Fitting a nanobody to a DUF779 domain-containing protein

The site on this DUF779 domain-containing protein posed a problem of mixed chemistry. Its loops set charged side chains and exposed backbone beside aromatic rings, so a binder had to cover nonpolar surface while compensating polar groups for the water they lost. The binder was a 123-residue nanobody, numbered here sequentially, as is the target. All structures and binding outcomes were computed, not measured.

Target sequence: MKVTATESCKALIDLLKSKHGELMFHQSGGCCDGSSPMCYPLGEFKVGGQDVLIGELVGCPFYMGKAQYKLWQHTDLTIDVVDGRGASFSLEIPEGKRFIVRSEICTI

Starting nanobody: EVQLVESGGGLVQPGGSLRLSCAASGFTLDTNHDIGWVRRAPGKGEELVARLSLRLGKTYYADSVKGRFTISADISKNTAYLQMNSLRVEDTAVYYCARRNVSYPPPDSNYIWGQGTLVTVSS

Here is the predicted structure of the unmutated complex.
Amino acid sequence: MKVTATESCKALIDLLKSKHGELMFHQSGGCCDGSSPMCYPLGEFKVGGQDVLIGELVGCPFYMGKAQYKLWQHTDLTIDVVDGRGASFSLEIPEGKRFIVRSEICTI
Amino acid sequence: EVQLVESGGGLVQPGGSLRLSCAASGFTLDTNHDIGWVRRAPGKGEELVARLSLRLGKTYYADSVKGRFTISADISKNTAYLQMNSLRVEDTAVYYCARRNVSYPPPDSNYIWGQGTLVTVSS
């Protein structure tokens, strides 16, 4: 399993780093059910034994829960950005943006 | 039963102040939680107004309220607050308190929402 970012995603991450410092990501749900990765200041999400580090985006660690990892471990994930609003506490939401997951499993 | 109950809304003149309260029940606010306030104005979508990381002690504010609103929590009272100063007509909205779980297990329903409290800023 690899996690990568599009160029627009990298640009947004750089902006958020300039505003908030070091960041971290946690994918709380499945990509096929419309769940998005959540962006936190580094250390805000308490990483424990049930979380798996699956990679980095622009030097920011990207975590996933073990249950979701078991379902997706054979899939590569591409993190992209779209315009959007919402009630989420994710750091990109005040910028009028939303991180999304793209994968081959969810496109079929 | 896990609940958040907002209070403190009402009618206020422009330039006035209100303090909203968010009482938690059925769980204890702790460092496994973020707490925040979201508002919905008539004819508009949701806007995250303020967020407090209980783990880091960090606060975040929408640009539209920065310098005027202050989020806080009193763990001994299991309650979060939103102090709203220098209120403007555009602050008129239903304000919802929300809690996010920031540790394992991160279930599909990481967020718990209150019922909302109405703030009307009007002459």

Each mutant was made from, and compared with, the current lead, initially the starting nanobody.

1. If Y104K was applied to the binder, predicted binding went down. Tyr104, in the third complementarity-determining region (CDR3), had rested against target Gln50. Lysine exchanged a flat ring for a flexible, charged chain and may have lost that fit, but the mutant could not be placed reliably on the target.

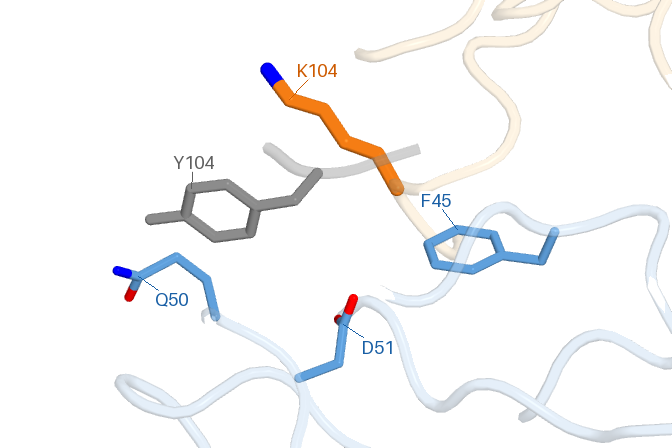
Y104K overlaid on the earlier pose, with the old side chain in gray, the new one in orange, and target Phe45, Gln50 and Asp51 in blue. Throughout, dashed lines are the polar contacts of just the one model drawn; the text goes by what most predictions agree on, which may be fewer bonds.

2. When V102Y and Y111L were assessed together, the binder was predicted to fall far short of the current lead. In CDR3, Val102 had shared a backbone hydrogen bond with target Lys46, while Tyr111 lay against target Phe89 and hydrogen-bonded to its backbone. No dependable complex emerged, and the loss could not be assigned to either substitution.

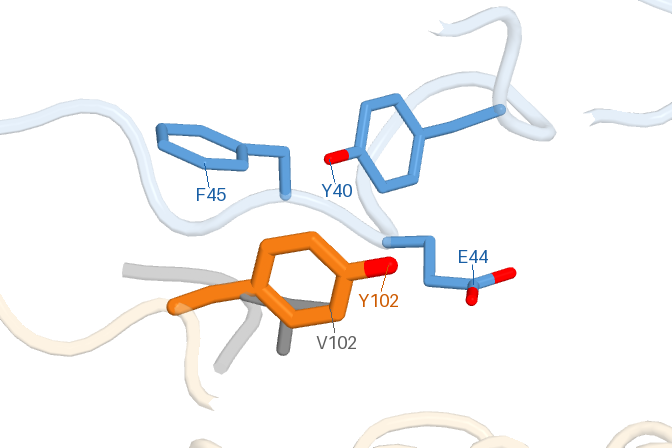
V102Y overlaid on the earlier pose beside target Tyr40, Glu44 and Phe45.

3. R51I with S53I appeared highly detrimental to computed binding. In CDR2, Arg51 had formed a salt bridge with target Glu44 and a hydrogen bond to the Phe89 backbone, and Ser53 had also touched Glu44. Isoleucine side chains offer a carboxylate no polar partner, a plausible cost, although the mutant's placement was uncertain.

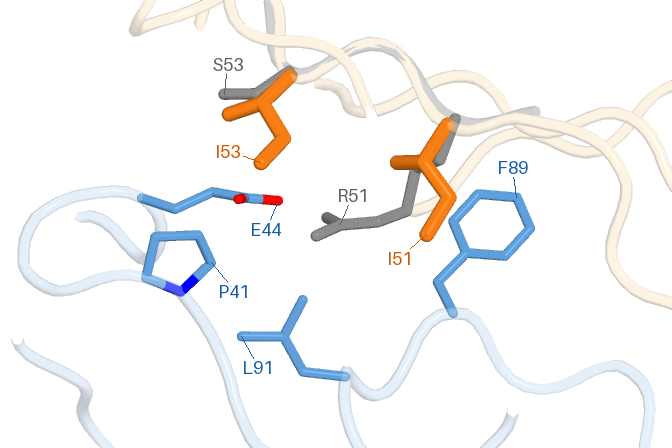
R51I and S53I superimposed on the earlier pose near target Glu44 and Phe89.

4. Y104L left the nanobody a much weaker binder in the prediction. Leucine kept hydrophobic bulk where tyrosine had met target Gln50, yet gave no convincing binding geometry. Hydrophobicity alone was apparently insufficient here.

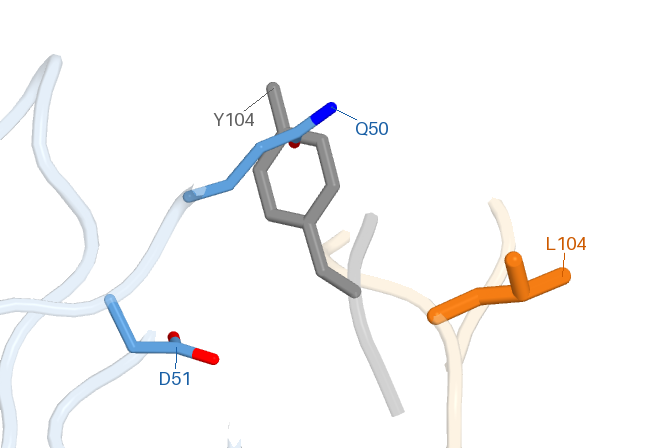
Y104L beside target Gln50 and Asp51.

5. Should the binder carry V102W, its affinity was expected to fall sharply. Valine's hydrogen bond to target Lys46 used only backbone atoms, which tryptophan also has. The new contacts were unresolved, but a bulky ring may have kept the backbones apart, as tyrosine might have done in mutant 2.

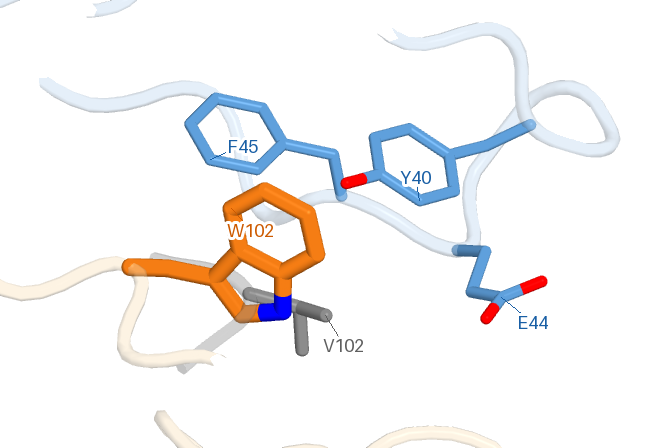
V102W beside target Tyr40, Glu44 and Phe45.

6. If L56V was introduced, modelled binding declined. Leu56 in CDR2 had covered target Gly43 and Glu44, whereas the shorter valine reached only Glu44. Binder Arg100 also lost its salt bridge to Glu44, and binder Asp34 and Glu46 lost contact with target Glu44 and Ala87, respectively. Leucine's reach may therefore have helped seat the wider interface.

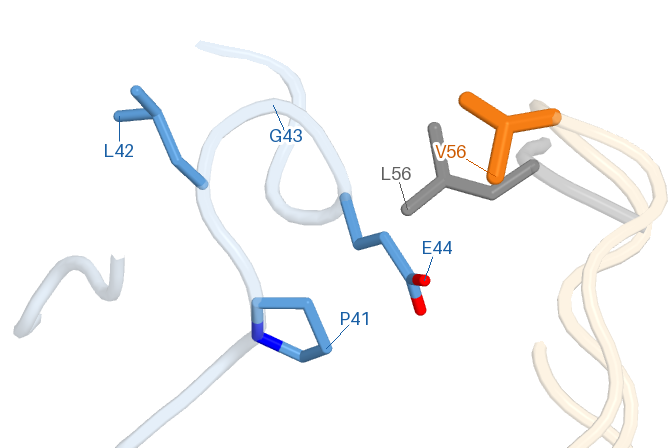
L56V beside target Pro41, Gly43 and Glu44.

7. On assessment of K58Y, the binder greatly underperformed the current lead in the calculation. Lys58 in CDR2 had only grazed target His20 and Pro41, and the mutant had no well-defined position on the target. Such marginal contacts did not explain so large a loss.

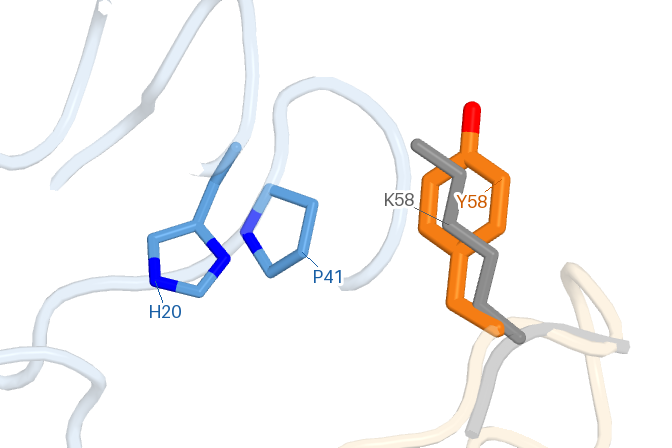
K58Y overlaid on the earlier pose near target His20 and Pro41.

8. S103D with D108E appeared severely harmful to predicted binding. In CDR3, Ser103 had lain against target Lys46, and Asp108 had just brushed target Ser28. An aspartate near lysine might suggest a salt bridge, but no reliable complex supported one, and the cause of the loss remained unclear.

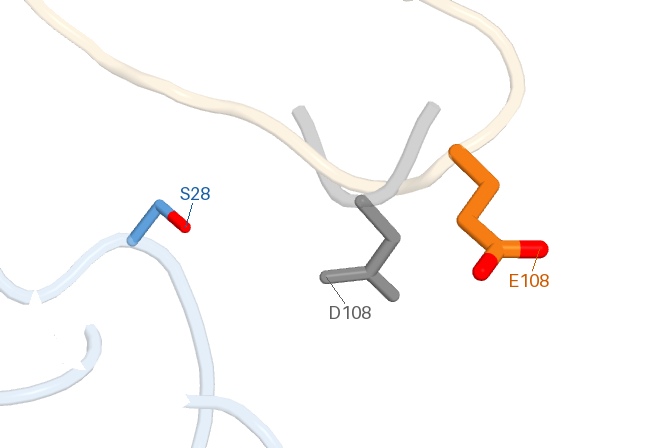
D108E superimposed on the earlier pose near target Ser28.

9. R51D left the nanobody a far poorer binder by computation. It put a negative charge where arginine had paired with target Glu44, on a side chain probably too short to reach target Phe89. Repulsion was a reasonable inference, though the bound geometry was unsettled.

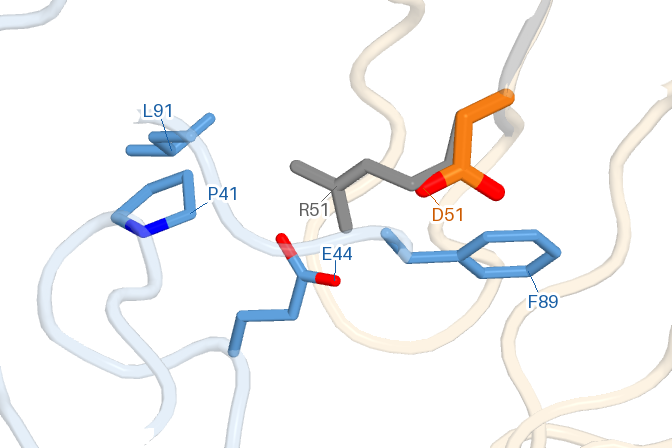
R51D overlaid on the earlier pose near target Glu44 and Phe89.

10. Should the binder carry R51L, its affinity was predicted to drop steeply. No trustworthy placement was found even with a neutral residue, so repulsion could not account for every loss at this position. Like isoleucine, leucine lacked the groups for arginine's polar bonds to target Glu44 and Phe89, and apparently offered too little in return.

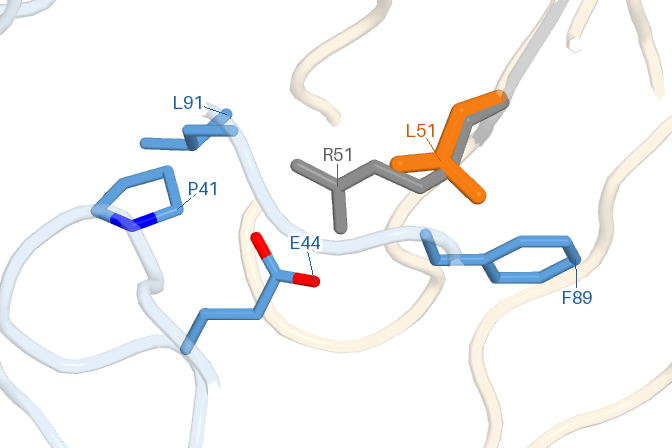
R51L superimposed on the earlier pose near target Pro41, Glu44, Phe89 and Leu91.

11. If V102T was applied, predicted binding went up. Threonine kept the backbone hydrogen bond with target Lys46 and added contact with target Glu44, to which binder Ser53 now hydrogen-bonded. Being close to valine in shape but bearing a hydroxyl, it probably suited this polar loop without crowding it. The mutant became the current lead.

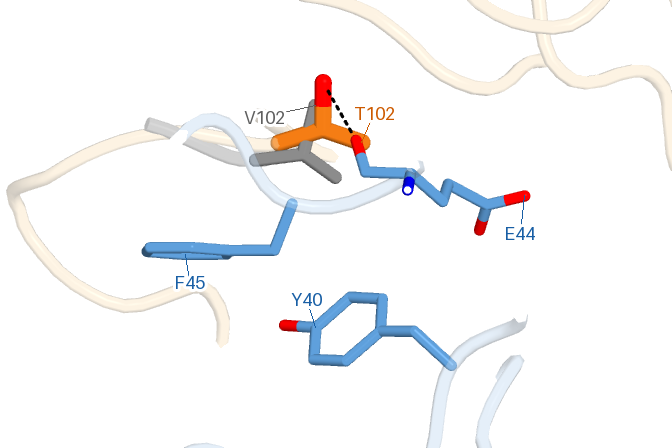
V102T beside target Tyr40, Glu44 and Phe45.

12. When D34L was assessed, the binder outperformed the current lead in the prediction. Asp34 in CDR1 had touched target Glu44 and Phe89, holding its negative charge close to the glutamate's. Leucine kept both contacts and also reached target Tyr40. Binder Arg100 gave up its salt bridge to Glu44, met target Met38, and traded packing against Tyr40 for a hydrogen bond, while binder Pro106 parted from target His26. Relief of repulsion and better nonpolar packing probably outweighed the losses, and D34L was carried forward.

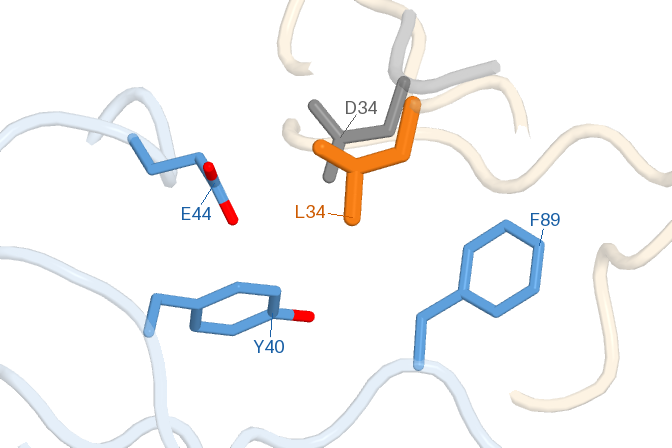
D34L beside target Tyr40, Glu44 and Phe89.

13. Y104T appeared inconsequential for computed binding. Tyr104 by now lay against target Phe45, Gln50 and Gly65. Threonine retained Gln50 and hydrogen-bonded to target His26 and Asp51, perhaps offsetting the lost ring in a way that lysine and leucine had not in the starting design. The current lead kept tyrosine.

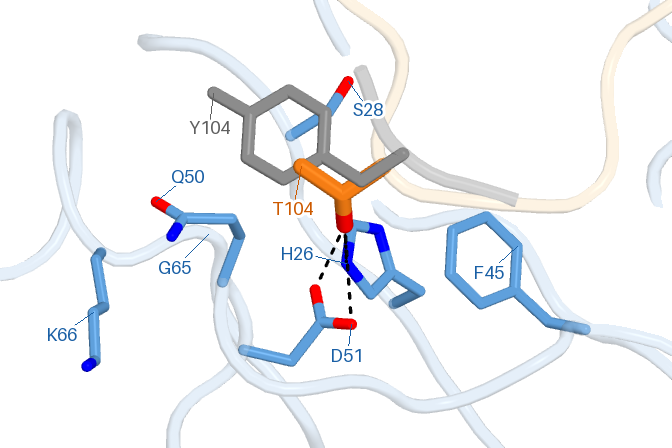
Y104T among target His26, Phe45, Gln50, Asp51 and Gly65.

14. S103Y with Y111E left the nanobody a stronger predicted binder. Tyr103, like the serine before it, only skimmed target Phe45 and Lys46. Glu111 stayed against target Phe89 but lacked tyrosine's hydrogen bond to its backbone. Binder Leu48 and Lys58 also lost their packing against target Phe89 and Pro41, respectively. These contacts did not explain the gain, and neither substitution could be credited alone. Both entered the current lead.

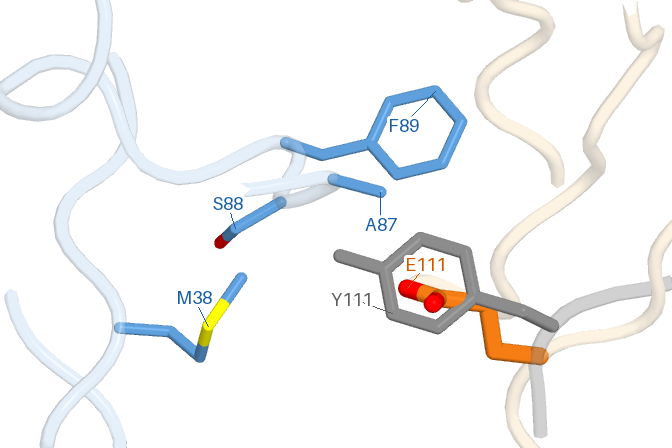
Y111E beside target Met38, Ala87, Ser88 and Phe89.

15. Should the binder carry R51Y, its affinity was expected to hold steady. Tyrosine surrendered the salt bridge to target Glu44 and the hydrogen bond to target Phe89, but leaned against Phe89 instead. In the binder's framework, Glu47 gained a salt bridge with target Arg85 and Leu48 a backbone hydrogen bond with target Gly86, while Ser53, Arg55 and Leu56 in CDR2 lost some packing. The ring and the new bonds may have supplied compensation that smaller residues could not, although those had been tested in a different background. Arg51 was retained.

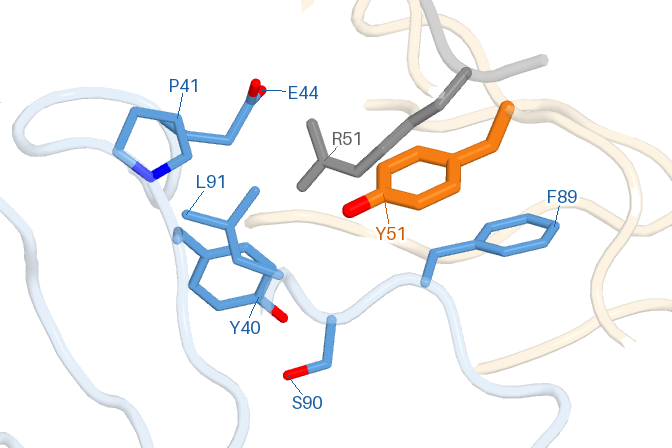
R51Y among target Tyr40, Glu44, Phe89 and Leu91.

16. If R100K and P107G were applied together, modelled binding stayed flat. In CDR3, Lys100 preserved arginine's packing against target Met38 and Phe89 but not its hydrogen bond to Tyr40. Neither proline nor glycine at binder position 107 contacted the target consistently. The long aliphatic stem at position 100 may thus have mattered more than the hydrogen bond. Neither substitution was kept.

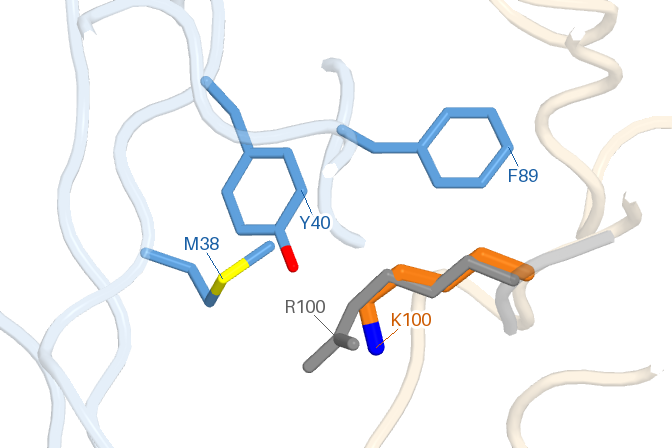
R100K beside target Met38, Tyr40 and Phe89.

17. When R55Y and Y104Q were assessed, the binder was predicted to perform far below the current lead. Tyr55 in CDR2 still touched target Lys46 but lost arginine's hydrogen bond to the Glu44 backbone. Tyr104 had contacted target His26, Ser28, Phe45, Gln50 and Gly65, a patch that glutamine scarcely reached. Binder Thr102 lost its hydrogen bond to the Glu44 backbone and its contact with Phe45, and binder Leu56 parted from target Pro41. New hydrogen bonds from binder Thr31 and Asn32 to Lys46 apparently did not compensate. The two substitutions' effects could not be separated, and both were discarded.

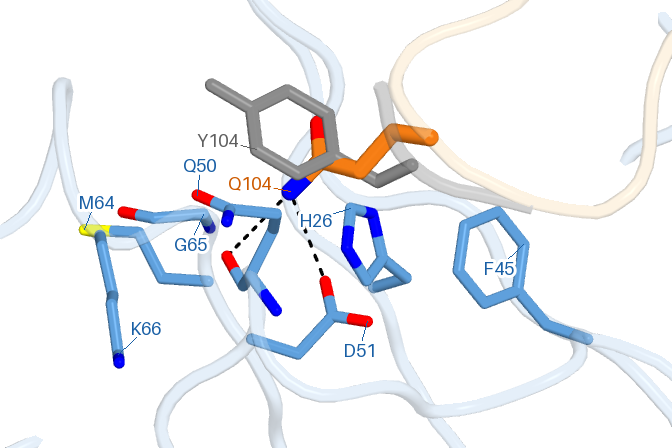
Y104Q among target His26, Phe45, Gln50, Asp51 and Gly65.

The best design overall was mutant 14, carrying D34L, V102T, S103Y and Y111E. It was predicted to bind far better than the starting nanobody, and its interface was modelled with confidence.

Final nanobody: EVQLVESGGGLVQPGGSLRLSCAASGFTLDTNHLIGWVRRAPGKGEELVARLSLRLGKTYYADSVKGRFTISADISKNTAYLQMNSLRVEDTAVYYCARRNTYYPPPDSNEIWGQGTLVTVSS

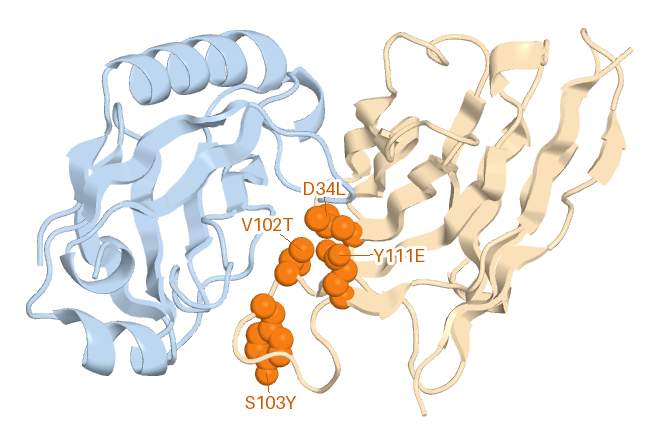
The whole final complex, with the target in pale blue, the binder in pale orange, and the side chains changed from the start as orange spheres.

The predictions favored a binder that surrounded target Phe89 with nonpolar surface and offered hydrogen bonds to the target loop from Glu44 to Lys46. Binder Leu34, Ala98, Arg100 and Glu111 lay against Phe89, while framework Val38, Glu46 and Trp113 met target Ala87. Position 34 did better with leucine than with an acid beside target Glu44, and position 100 accepted either long, basic side chain. Along the loop, the favored binder residues were a small, hydroxyl-bearing Thr102, the hydrogen-bond donors Ser53 and Arg55, and a full-length Leu56. Position 51 was served by arginine or, in the final background, tyrosine, and position 104 by a broadly packing tyrosine or a hydrogen-bonding threonine. Tyr103 and Glu111 were supported only as a pair. The predictions argued against aliphatic or acidic residues at binder position 51, valine at 56, tyrosine at 58, large rings at 102, and lysine or leucine at 104.